User: How can a small helical binder cover exposed methionine, leucine and phenylalanine side chains while also satisfying the amides, hydroxyls and charges among them? That is the problem at this site on a carrier domain-containing protein from Bacillales.

The target sequence is: METTIAVKERLIEEKLIGFWNEILEQETIDTDSNFFDLGGNSLLAMQFIQMVKNNLGVRLPIKVMFEQSTIKELSVLIKQLDDMQKLS

The starting minibinder, 72 residues long, is: SNEEEVVAKLDEEDVKEQIEYAIELIIYLIKVIIKAAGDDDDEDIYREAIRELRQLIRILIILLKKLKKLNQ

Structure prediction before any mutation:
């Protein structure tokens, strides 16, 4: 049985795939792919960060998009940030 | 053009948030440029950061103009 944390991270991944499909106009997103390798840029990265805040309630630091983050890495970070927000 | 089309769809709250993100990224890129300028091996990083910085400044100007229009 998967842990509760792993289940929540996988749900976040599915949402991020949807966001990237919308802004990158790609139907298939490998969760190991880097945003910029898929044709992302600074404008699209800023739009993505806003989508995460508006839909998931987490403010993702924009610099992580330029540190070659994948959907898997972003999902872990978003889950961690969400947990920190709920403790305050 | 493409930046202008994206910005045209934003409401005031979204424009304000995009301005904040652009400023954060501009500050980050300036730090990258300063670090890369100190090391001859980092020429590609330096050029790419300069290119991205110019693009972000253009985007910031577009966002500020949009915010001014929305506040009229």
């Amino acid at each position: 049985m998967e842990t509760t944390i792993a289940v929540k991270e996988r749900l976040i991944e599915e949402k991020l795939i949807g966001f990237w499909n919308e802004i990158l106009e790609q139907e298939t997103i490998d969760t190991d792919s880097n945003f910029f390798d898929l044709g992302g840029n600074s404008l699209l990265a800023m739009q993505f960060i806003q989508m995460v805040k508006n839909n998931l309630g987490v403010r993702l630091p924009i610099k992580v998009m330029f540190e070659q983050s994948t959907i898997k890495e972003l999902s872990v970070l978003i889950k961690q940030l969400d947990d920190m927000q709920k403790l305050s | 053009s493409n930046e202008e089309e994206v910005v045209a769809k934003l409401d005031e709250e979204d424009v304000k948030e995009q301005i904040e993100y652009a400023i954060e990224l501009i500050i980050y890129l300036i730090k990258v440029i300063i670090k890369a300028a100190g090391d001859d091996d980092d020429e590609d990083i330096y050029r790419e950061a300069i290119r991205e910085l110019r693009q972000l400044i253009r985007i910031l100007i577009i966002l500020l103009k949009k915010l001014k229009k929305l506040n009229q």

Reply: It has to bury nonpolar surface without stranding polar groups away from water or a partner. All the structures and binding effects discussed here are predicted by computation, not measured at the bench. Each variant is built on the current lead, the best design so far, and compared with it.

User: What happens with D14E and Y21N together, in the binder's helix 2?

Reply: The starting design has no reliable placement on the target, so the old contacts are unknown. Computed binding goes up, and this variant becomes the current lead. E14 rests against target Q50, and N21 against target I62. Longer reach at 14 or less bulk at 21 may help, but the two changes cannot be credited separately.

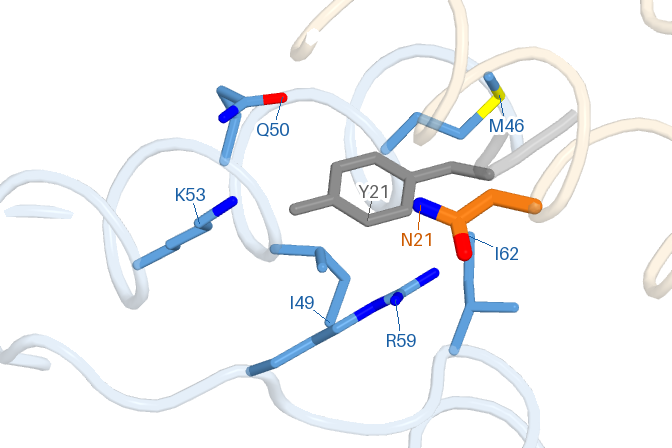
Y21N is shown with the old side chain in gray, the new in orange, and target residues including M46, R59 and I62 in blue. Each close-up shows one of several predicted models, with close polar atoms joined by dashes; the text goes by what most predictions agree on, which may be fewer bonds.

User: Q55, in helix 3, grazes target N41, S42 and L43. What does Q55S do?

Reply: Computed binding stays about level, and the lead keeps Q55. Serine makes no lasting target contact, which suggests that those light touches contribute little in this design.

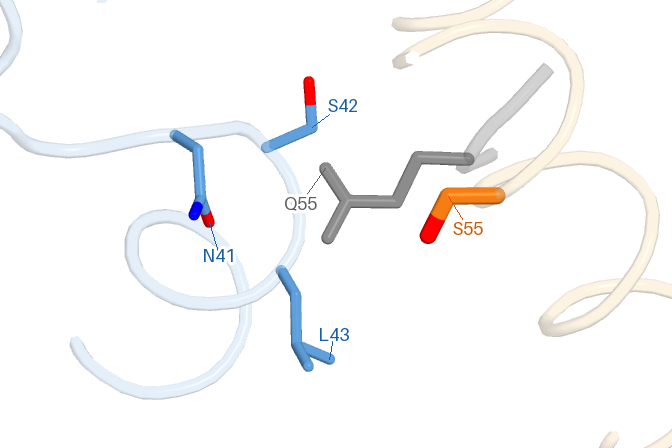
Q55S is shown beside target N41, S42 and L43.

User: And A36V, at a helix 2 position with no regular target contact?

Reply: It makes little difference to predicted binding, so A36 stays. Valine does not engage the target either, so its extra carbons probably have nothing there to cover.

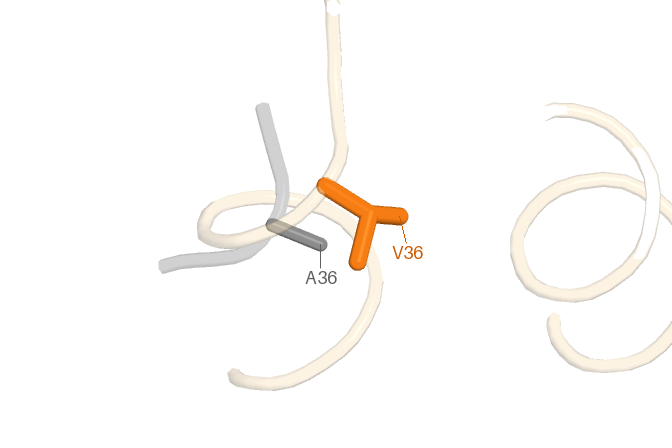
A36V is shown with no target residue near enough to draw.

User: Binder E14 lies against target Q50. How does E14L fare?

Reply: The change is predicted to impair binding and is dropped. The binder's placement becomes uncertain. Leucine cannot hydrogen-bond through its side chain, so it may be a poor match for the polar patch of target Q50, K53 and N54.

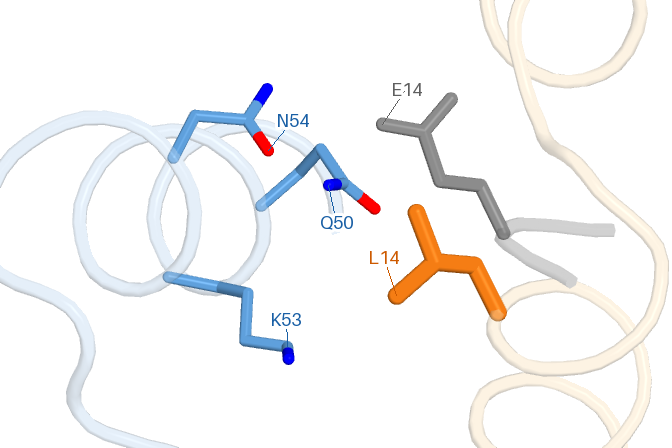
E14L is shown with target Q50, K53 and N54.

User: What about A22M, where the helix 2 alanine just brushes target M46?

Reply: Computed binding goes down sharply, and no dependable complex emerges. Alanine probably fits a tight space beside the target's methionine, where a long side chain would push the helix away. The lead keeps A22.

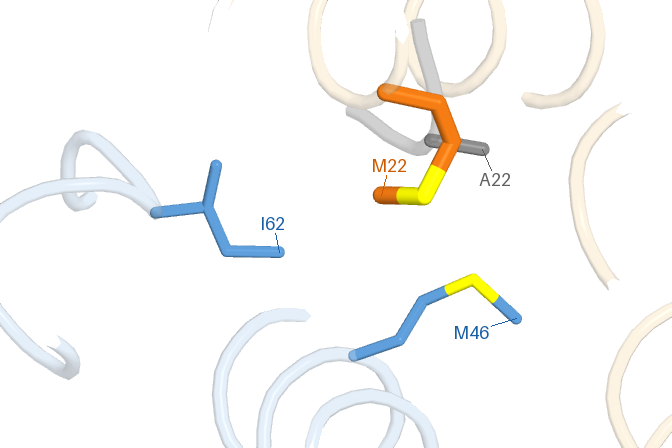
A22M is shown near target M46 and I62.

User: L63, in helix 3, also lightly touches target M46. What follows from L63K?

Reply: It is predicted to impair binding severely, so L63 stays. With no reliable bound structure, the cause is uncertain. Losing so light a contact hardly explains it, but a charge here may disturb the binder's own hydrophobic packing.

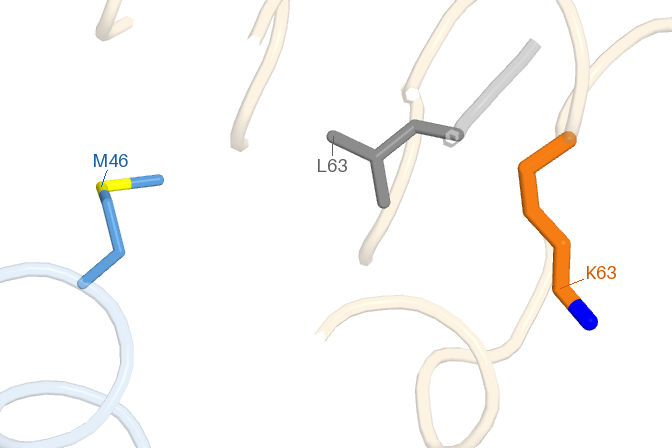
L63K is shown with target M46.

User: V6 in helix 1 sits against target L43 and Q47, and L25 in helix 2 against target M46, I62 and F66. What if V6L and L25Y come together?

Reply: Computed binding falls a long way, and neither change is kept. The variant has no clear docking position. Both changes enlarge side chains already against the target, so crowding is plausible, but this pair alone cannot show which matters.

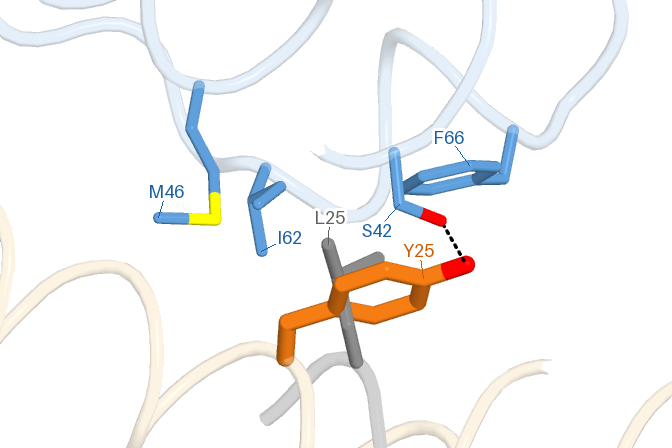
L25Y, from the paired changes, is shown with target S42, M46, I62 and F66.

User: E20, in helix 2, forms a salt bridge with target R59. What does E20I do?

Reply: Predicted binding is essentially unchanged, and the lead stays as it is. Isoleucine has no persistent target contact, and binder E52 also stops packing against target N41. The salt bridge seems dispensable, perhaps because water solvates exposed charges almost as well as they satisfy each other.

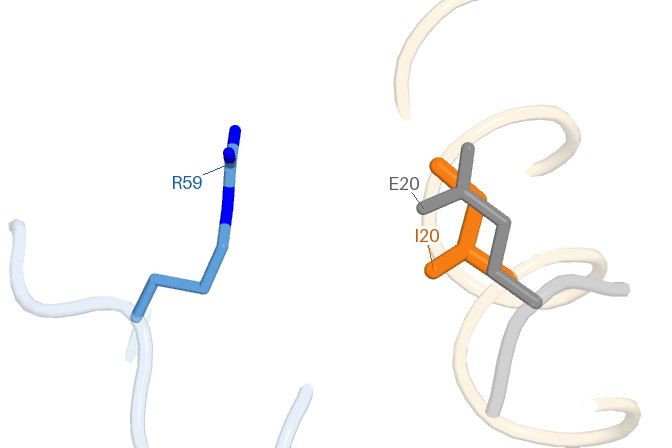
E20I is shown beside target R59.

User: What about L25Y alone, replacing the leucine against target M46, I62 and F66?

Reply: Computed binding drops steeply, again without a trustworthy placement, so this change is damaging even without V6L. Tyrosine may force its hydroxyl into a nonpolar patch that offers neither room nor a partner for it. L25 remains.

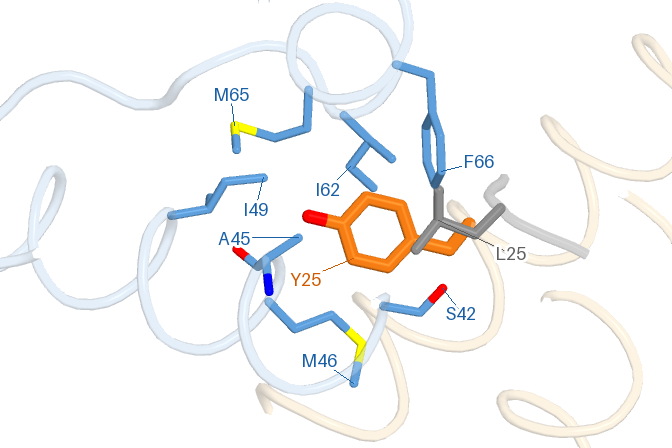
L25Y is shown among target residues including M46, I62, M65 and F66.

User: E52, in helix 3, leans on target N41 and hydrogen-bonds to the backbone and side chain of target S42. How does E52Y fare?

Reply: It is predicted to impair binding greatly and is set aside. The bound arrangement is unresolved. A carboxylate is well suited to accepting hydrogen bonds at the start of a helix, where target S42 sits, and a bulky phenol probably cannot reproduce that geometry.

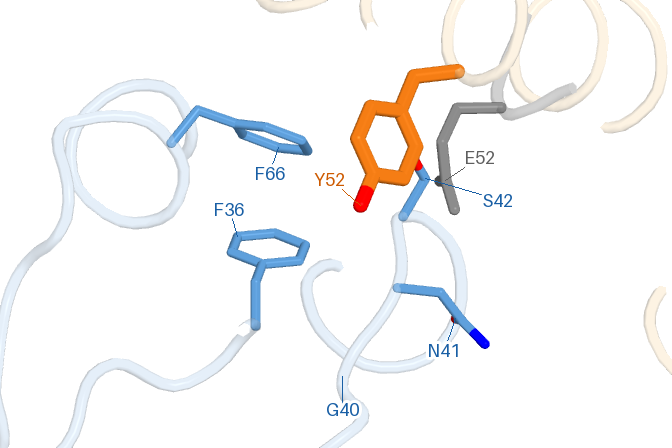
E52Y is shown with target residues including F36, N41 and S42.

User: E3 in helix 1 skims target L43, while Q18 in helix 2 lies on target M46 and hydrogen-bonds to its backbone. What do E3S and Q18D do together?

Reply: Computed binding goes down, so neither is carried forward. S3 still skims target L43, and D18 still meets target M46 but hydrogen-bonds to Q50 instead. Binder E14 gains hydrogen bonds to target Q50 and N54, and binder E17 to Q50, while binder L25 loses target M46 and binder E52 loses target N41. The new bonds may not repay the lost backbone bond and packing, though neither change is isolated.

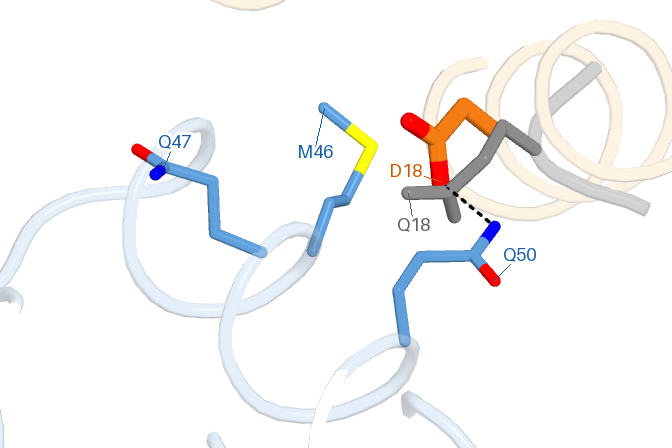
Q18D is shown with target M46, Q47 and Q50.

User: L10, in a binder loop, rests on target Q50. What happens with L10H?

Reply: There is a large fall in computed binding, and the lead keeps L10. The variant cannot be placed reliably. Histidine is flatter and more polar than leucine, and may fit poorly against the target or unsettle the loop.

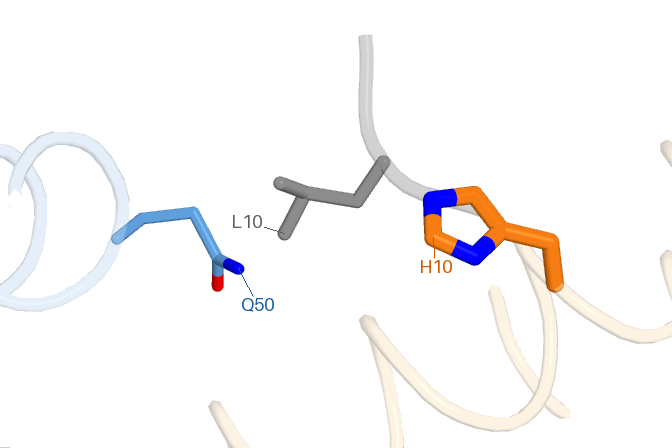
L10H is shown near target Q50, with the variant laid onto the earlier design's pose.

User: E48, in helix 3, has no sustained contact with the target. What does E48F do?

Reply: Computed binding goes up substantially, making this the current lead. F48 packs against target F36 and F66. Binder E14 and E17 gain hydrogen bonds to target N54 and Q50 respectively, and binder Y28 reaches target K63, although binder L25 leaves target M46. The likely benefit is that a nonpolar ring covers aromatic surface that glutamate leaves unused.

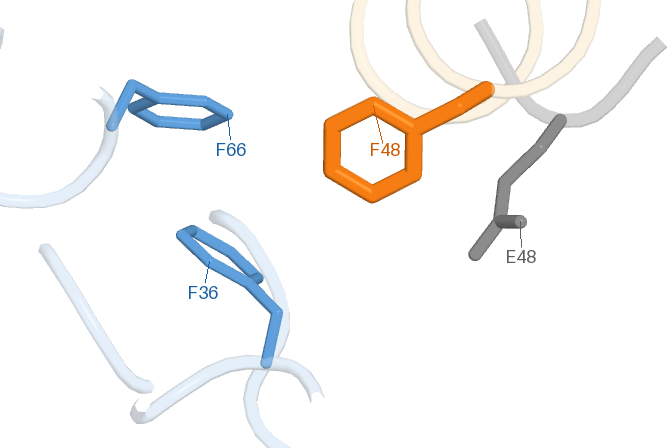
E48F is shown with target F36 and F66.

User: And F48Y, changing the ring that lies on target F36 and F66?

Reply: That is predicted to impair binding, so F48 stays. Tyrosine only grazes those rings. Binder Y28 loses target K63, binder L29 loses target F66, and binder Q55 loses its hydrogen bond to the target's S42 backbone. Accommodating the hydroxyl may shift the ring and loosen its surroundings.

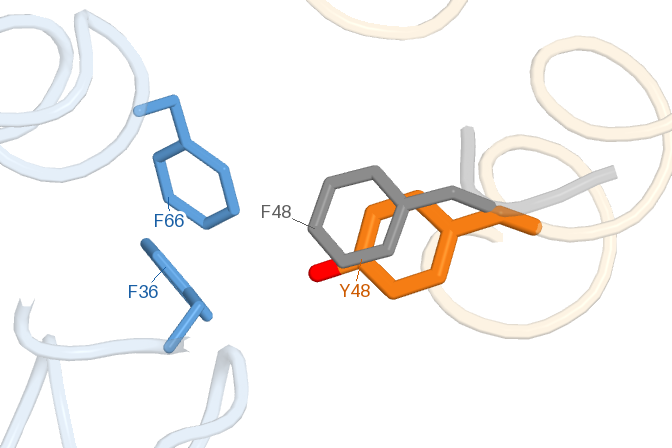
F48Y is shown beside target F36 and F66.

User: Binder L25 now contacts target I62 and F66. How does L25F compare?

Reply: Computed binding holds roughly steady, and the lead retains leucine. F25 touches target A45 and M46 as well as I62 and F66, and binder N21 gains a hydrogen bond to target R59, with no clear net benefit. Since a ring is tolerated, tyrosine's hydroxyl is the likelier trouble in L25Y, although that change is made on an earlier lead.

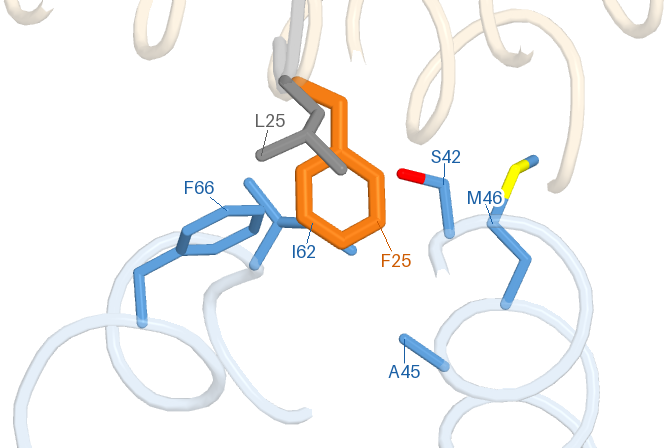
L25F is shown with target residues including A45, M46, I62 and F66.

User: L56, in helix 3, presses against target S42. What comes of L56A?

Reply: The change is predicted to improve binding and joins the current lead. Alanine only brushes target S42, but binder Q55 now packs against that serine and the backbone of binder E52 hydrogen-bonds to it. Binder N21 gains a hydrogen bond to target R59, while binder E24 loses its packing with target I62. Removing bulk probably lets helix 3 settle around the small, polar serine.

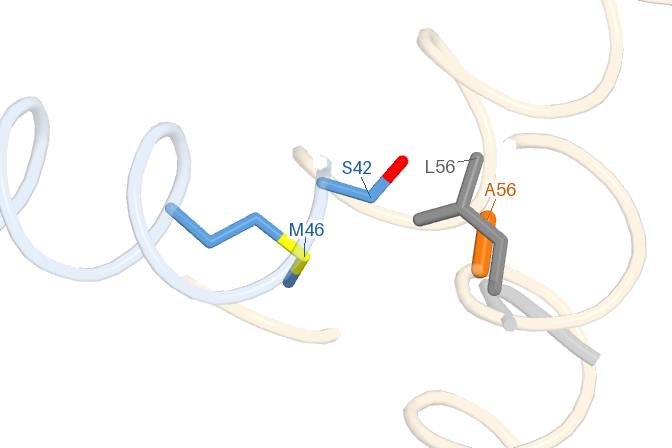
L56A is shown with target S42 and M46.

User: E24, in helix 2, makes a salt bridge with target R59. What about E24W?

Reply: Computed binding goes down, and E24 is retained. Tryptophan makes only glancing contact with target I62. Binder N21 loses its bond to target R59, and binder A22 its packing with target M46. The glutamate may help position that arginine, or the large ring may displace the helix.

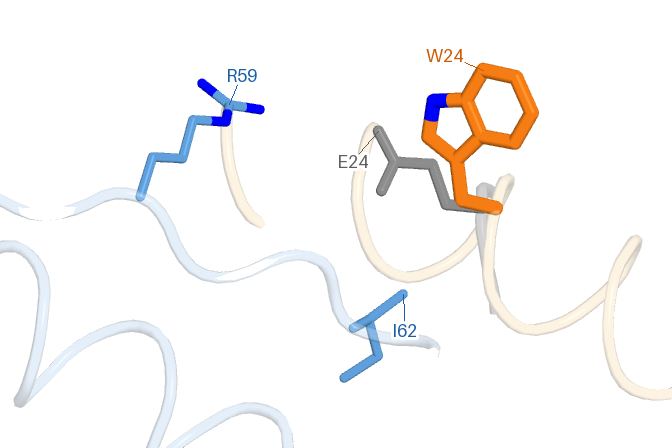
E24W is shown with target R59 and I62.

User: Which design comes out best overall?

Reply: The one carrying D14E, Y21N, E48F and L56A. Its computed binding is far above that of the start, and its interface is predicted with confidence.

Its sequence is: SNEEEVVAKLDEEEVKEQIENAIELIIYLIKVIIKAAGDDDDEDIYRFAIRELRQAIRILIILLKKLKKLNQ

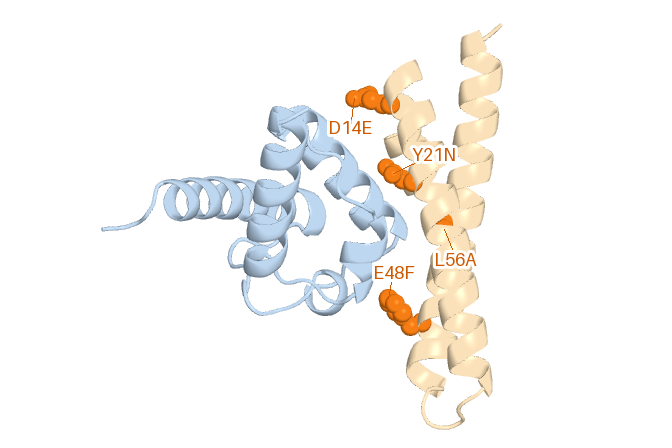
The whole final complex is shown with the target in pale blue, the binder in pale orange, and the side chains that differ from the start as orange spheres.

User: What does this target want from a binder?

Reply: The predictions favor nonpolar cover for target F36, I62 and F66, supplied by phenylalanine at binder position 48 and leucine or phenylalanine at 25, with Y28 and L29 alongside. Binder V6 and I59 cover target L43. Small side chains are favored where the helices appear to approach closely, with alanine at 22 facing target M46 and alanine at 56 facing target S42.

Around that packing, they favor well-placed polar groups: binder E52 at target S42, binder Q18 at the backbone of target M46, binder E14 and E17 along target Q50, K53 and N54, and binder N21 and E24 at target R59.

On the binder, they argue against tyrosine at 25, 48 or 52, a long side chain at 22, leucine at 14 and tryptophan at 24. They also favor keeping leucine at 10 and 63 over histidine and lysine respectively, even though those leucines touch little of the target.